# Designing a minibinder for single-stranded DNA-binding protein

The target was single-stranded DNA-binding protein: MSVNKVILVGNVGKDPDIKYFDNGSAVANFTLATTERGYTAANGTQIPDRTEWHNIVCWRGLAKVAEQFVRKGTQVYIEGKIRSRTYDDANGVKRYVNEIYADNLELLGSRRREGEGESSYTSANESYKQPSNTSTYNSTPNVSEEDDLPF

The starting minibinder was: HNLLEEPPELENPTYEEVRRLAERTEEFMREYGPMSGRMFEYQAYAVAVVYMYKGMDPDSPDEALEMYYMLRQVLRAMIEIHREDERRRRAAQ

Every structure and effect described here was computed, not measured.

## Helices 2 and 3

The first mutant carried E66Q+Q73I+V74F in the binder's helix 3. Glu66 had formed a salt bridge with target Arg60, while Gln73 and Val74 rested against target Phe21. It was a poorer predicted binder, so the starting design remained the current lead. No reliable pose emerged; losing the charge opposite Arg60 was one possible cause.

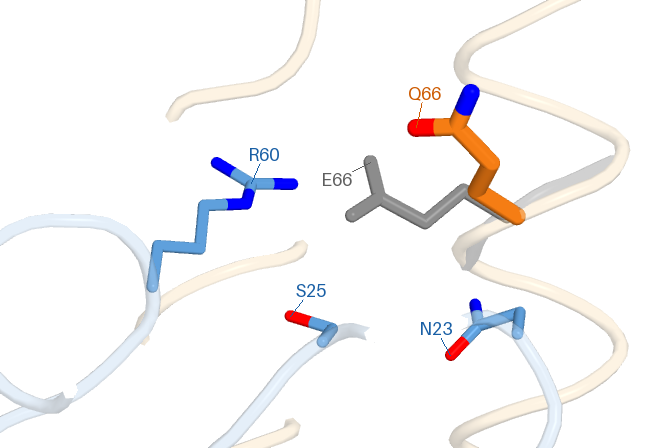
E66Q, overlaid on the earlier pose, with the old side chain gray, the new one orange, and target Asn23, Ser25 and Arg60 blue. Only one of the repeated predictions is pictured each time, with dashes for its possible hydrogen bonds; a bond that most other predictions lack is treated as absent in the text.

Next came Y45W+Y69Q. Binder Tyr45 had touched target Lys19 and Val27 and hydrogen-bonded to Asn29; binder Tyr69 had touched target Asn23 and hydrogen-bonded to Asp22. Predicted binding was greatly improved, and this became the current lead. Trp45 spread across target Asp17, Ile18, Lys19, Val27 and Ala28, and Gln69 hydrogen-bonded to target Asn23. Binder Glu66 and Gln73 gained hydrogen bonds to that same loop. The broader ring, a better fit against the loop, or both may have helped.

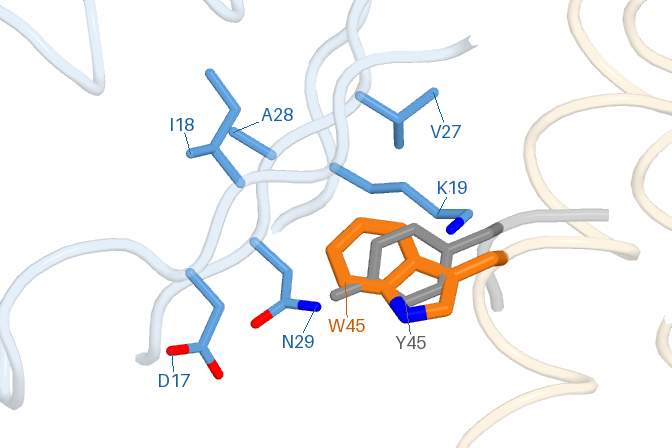
Y45W beside target Asp17, Ile18, Lys19 and Val27.

In E41Q+Y51E+G55E, only Tyr51 had made steady contacts, with target Trp59, Arg83 and Tyr101. The trio was predicted to improve binding and was carried forward. In a shifted pose, Glu51 and Glu55 both formed salt bridges with Arg83, while Gln41 grazed target Asn29. Pairing acids with that arginine was the likely benefit.

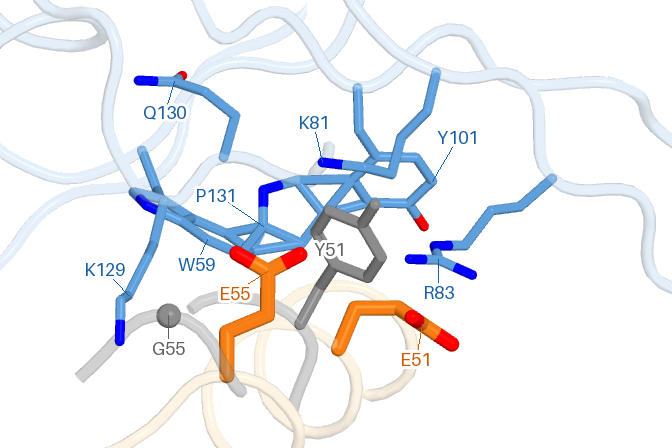
Y51E+G55E with target Trp59, Arg83 and Tyr101.

W45N+M52E replaced the binder's tryptophan, by then resting on target Lys19, and a methionine lying against target Trp59 and Arg60. Predicted binding was sharply reduced. The complex could not be placed with confidence, but both substitutions removed nonpolar surface that probably mattered.

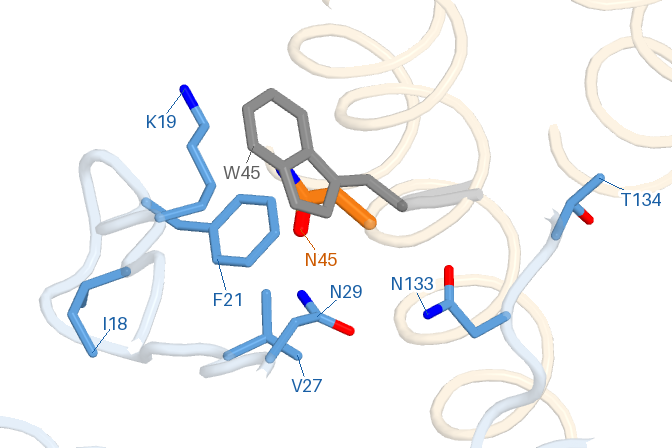
W45N near target Lys19, Val27 and Asn29.

## The loop before helix 2 and the target's Arg83 patch

In P34D+F40N+E51R, binder Pro34 and Phe40 had leaned on target Tyr87, Pro34 also sharing a backbone hydrogen bond with target Ala90, and Glu51 had paired with target Arg83. This mutant was predicted to impair binding. The pose moved, Asp34 lost steady contact, and Asn40 only brushed the target's tail. Arg51 sat close to Arg83, suggesting repulsion as well as lost packing.

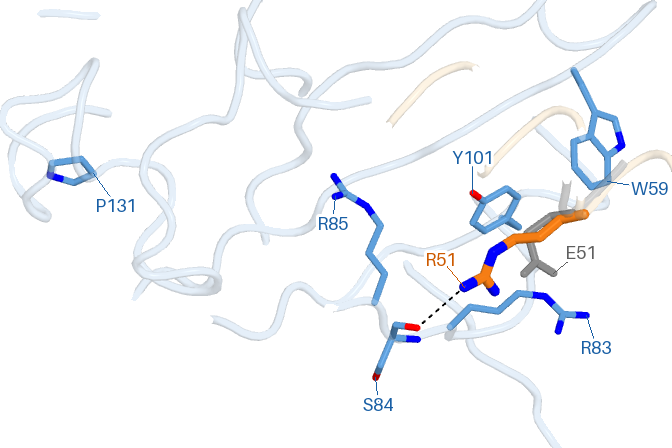
E51R with target Trp59, Arg83 and Tyr101.

P34H changed only that proline beside target Tyr87 and Ala90. Predicted binding was essentially unchanged, and the current lead stayed. His34 merely skimmed target Asp88, so the proline's contacts seemed dispensable, or were offset as binder Tyr42 settled against target Lys19.

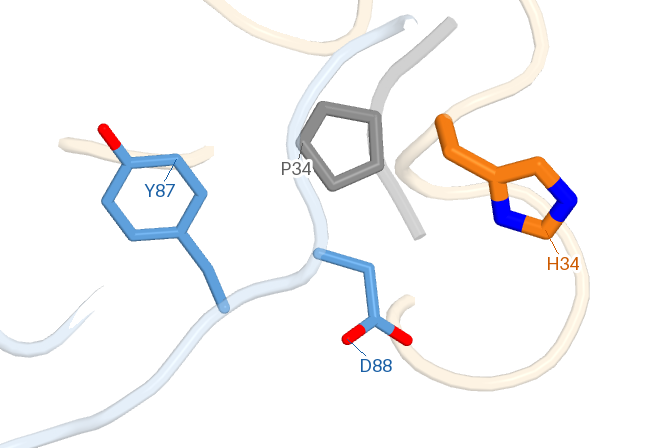
P34H near target Tyr87 and Asp88.

A44Q+E51F+Q73D altered an alanine just reaching target Arg85, the glutamate paired with target Arg83, and a glutamine that touched target Phe21 and hydrogen-bonded to the Asp22 backbone. The result was a poorer predicted binder. Phe51 still packed but could form no salt bridge. Asp73 gained one with target Lys19, yet lay near the target's negative Asp22. Either change in charge could have contributed.

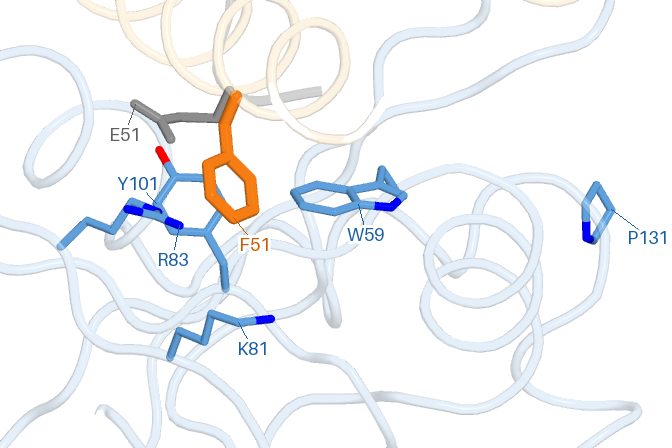
E51F among target Trp59, Arg83 and Tyr101.

A44Q+M56Y+Q73K revisited the positions facing target Arg85 and Asp22, and added binder Met56, which had no steady partner. Predicted binding was strongly reduced. Without a trustworthy pose, the cause stayed open.

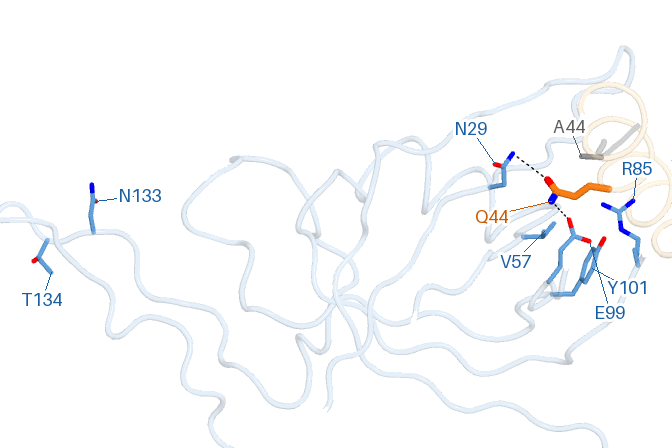
A44Q near target Asn29, Arg85 and Glu99.

In G33D+M52I+Q73W, Gly33 had grazed target Asp88, Met52 had lain on target Trp59 and Arg60, and Gln73 had bonded to target Asp22. This was a much poorer predicted binder. Ile52 kept both partners, but Asp33 approached the like-charged Asp88, Trp73 lost the hydrogen bond, and binder Glu51 and Glu55 lost packing as the pose moved. Several costs may have accumulated.

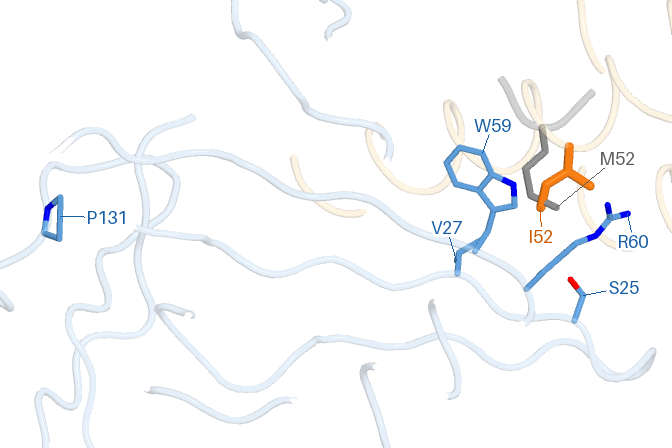
M52I beside target Trp59 and Arg60.

W45L+E51D+E55L changed the ring against target Lys19 and both acids paired with target Arg83. It was predicted to impair binding severely. No dependable pose resulted, though a lost ring, a shortened acid and a missing charge were all plausible costs.

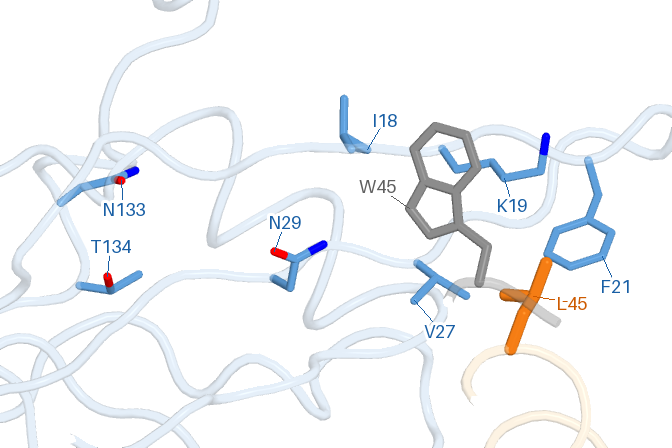
W45L near target Lys19, Phe21 and Val27.

## The helical face and its edges

L65R replaced a helix 3 leucine with no steady target contact. Predicted binding was reduced. Arg65 found no partner either, but binder Glu55 lost its hold on target Trp59 and Arg83 as contacts rearranged, suggesting an indirect effect.

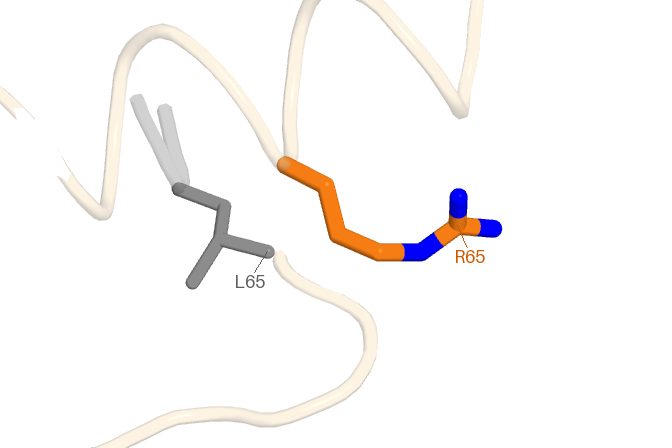
L65R, with no target residue near enough to draw.

In V47D+M52I+Q73L, the original side chains had met target Arg85, Trp59 and Arg60, and Phe21 and Asp22, respectively. The mutant was a far poorer predicted binder. Its placement was too uncertain for contacts to explain why.

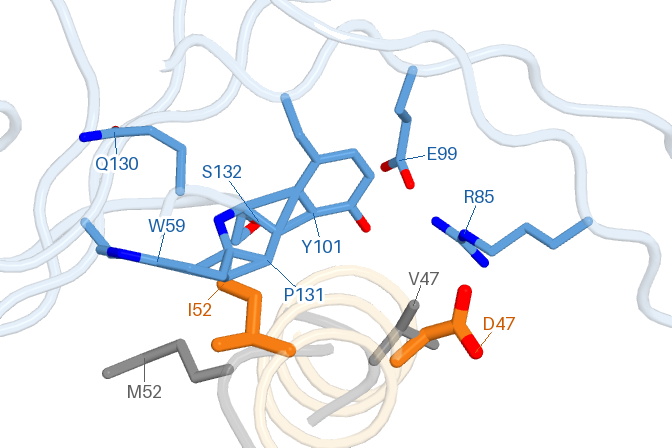
V47D+M52I, overlaid on the earlier pose, with target Trp59, Arg85 and Glu99.

A44R+V47P changed two binder residues at target Arg85, the alanine touching lightly and the valine packing against it. Predicted binding was greatly reduced. Arg44 paired with target Asp17 but approached Lys14, and binder Met52 lost target Arg60. Pro47 still reached Arg85, although proline, lacking a backbone hydrogen-bond donor, may have strained the helix.

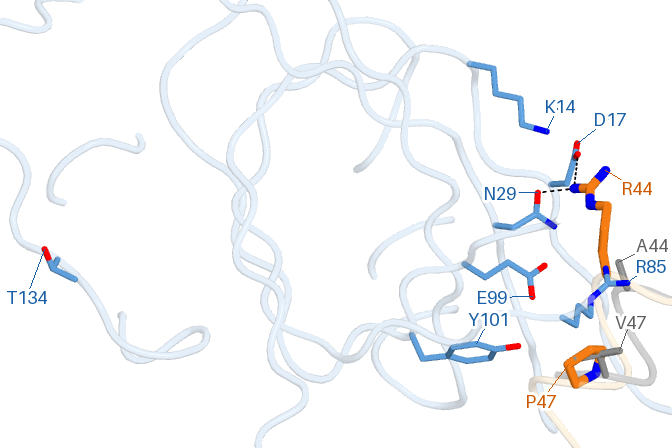
A44R+V47P with target Lys14, Asp17 and Arg85.

E51Q neutralized one of the acids paired with target Arg83 while keeping its size. It was predicted to impair binding. Gln51 touched target Trp59, Tyr101 and Asn133 but left Arg83, which suggested that the charge itself mattered.

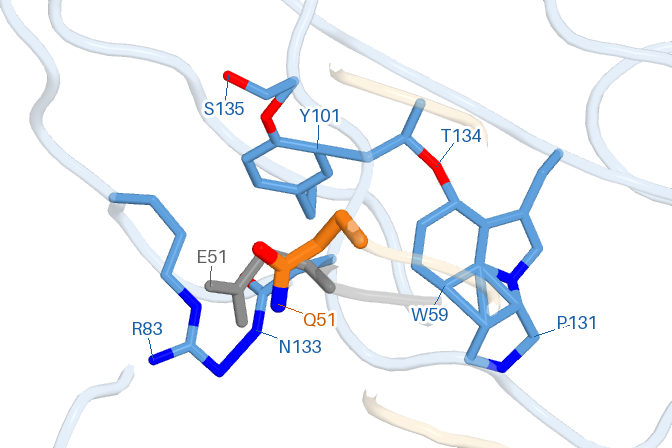
E51Q beside target Trp59, Arg83 and Tyr101.

E55D shortened the other acid, which had also rested on target Trp59. This gave a poorer predicted binder. Asp55 retained the salt bridge to target Arg83 but lost Trp59, so glutamate's extra methylene probably supplied useful packing.

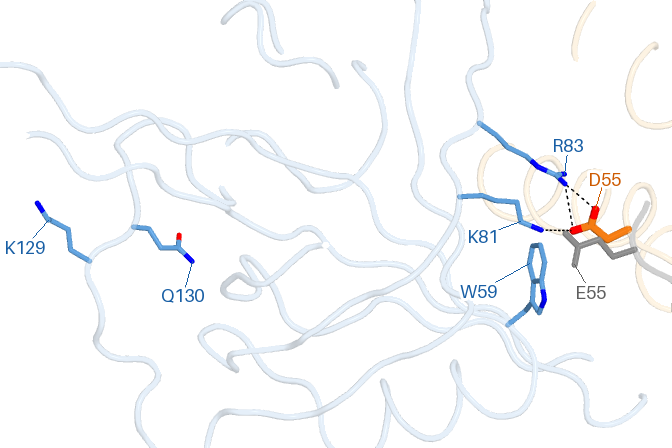
E55D beside target Trp59 and Arg83.

Q69N shortened the binder amide that had hydrogen-bonded to target Asn23. Predicted binding was sharply reduced. Asn69 made no steady contact, and in the altered pose binder Val47 and Glu55 lost their partners too. The shorter reach may have unsettled the wider interface.

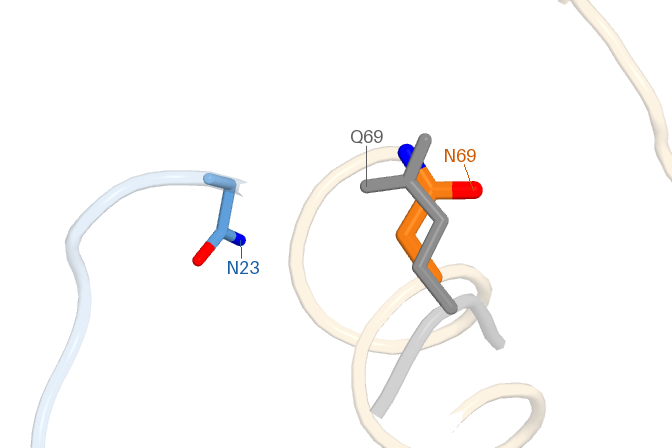
Q69N with target Asn23.

Y42K+V47N replaced a tyrosine hydrogen-bonded to target Lys19 and the valine against target Arg85. The pair was predicted to impair binding heavily. No credible pose emerged; repulsion between the lysines and lost nonpolar packing remained conjectures.

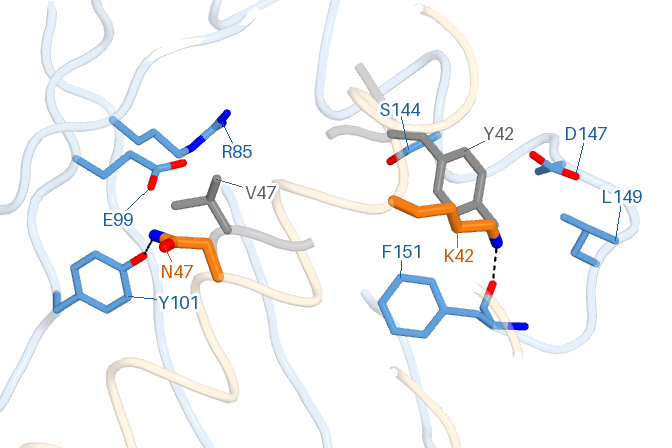
Y42K+V47N with target Arg85, Glu99 and Tyr101.

A44V enlarged the alanine that had only just reached target Arg85. It was a much better predicted binder and became the current lead. Val44 settled against target Asn29. As the pose adjusted, binder Gln41 engaged target Asp17 and Asn29, and binder Met35 reached target Ala90, although Glu55 lost its salt bridge. A little more nonpolar bulk apparently seated the helix better.

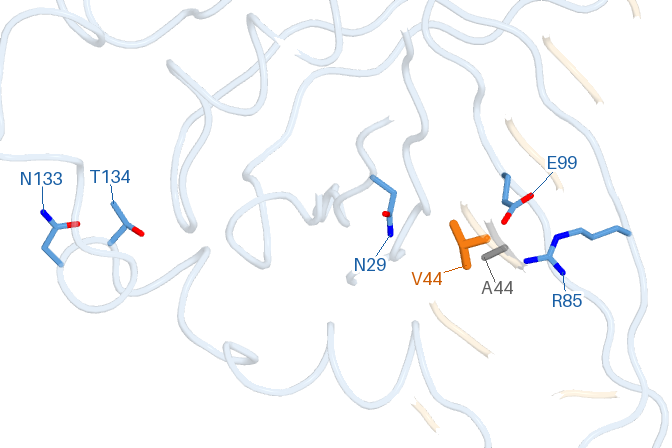
A44V near target Asn29, Arg85 and Glu99.

## The whole interface

The best design overall carried E41Q+A44V+Y45W+Y51E+G55E+Y69Q and was a far better predicted binder than the start.

Its sequence was: HNLLEEPPELENPTYEEVRRLAERTEEFMREYGPMSGRMFQYQVWAVAVVEMYKEMDPDSPDEALEMYQMLRQVLRAMIEIHREDERRRRAAQ

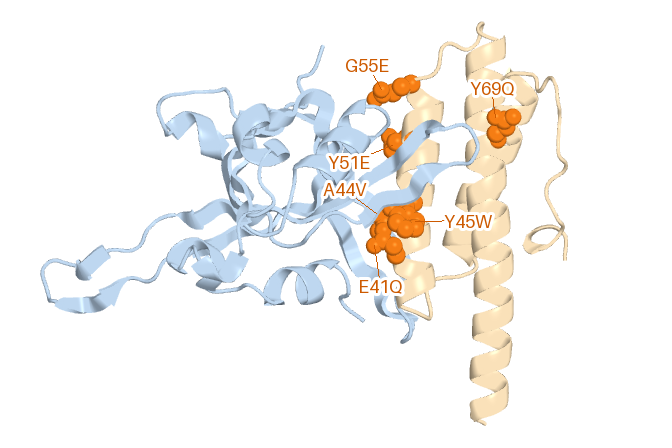
The final complex, with the target pale blue, the binder pale orange, and side chains differing from the start as orange spheres.

Along binder helix 2, the predictions favored nonpolar side chains against the target's strands: a compact valine at 44 beside target Asn29, and a broad tryptophan at 45 over target Lys19 and Val27. Binder Val47 on target Arg85 and Met52 on target Trp59 and Arg60 completed that face, though positions 45, 47 and 52 were changed only in combinations. Glutamate was favored at binder positions 51 and 55, apparently for charge opposite target Arg83 and for reach to target Trp59, respectively.

On helix 3, the favored design kept Glu66 paired with target Arg60, and Met70, Gln73 and Val74 around target Phe21. Glutamine was strongly preferred to asparagine at binder position 69, even though it had no steady contact in the final model.

The predictions argued against neutralizing binder Glu51, shortening Glu55 or Gln69, and placing arginine at 65. More tentatively, the combined substitutions argued against stripping nonpolar surface from helix 2, putting proline within it, or bringing like charges together across the interface.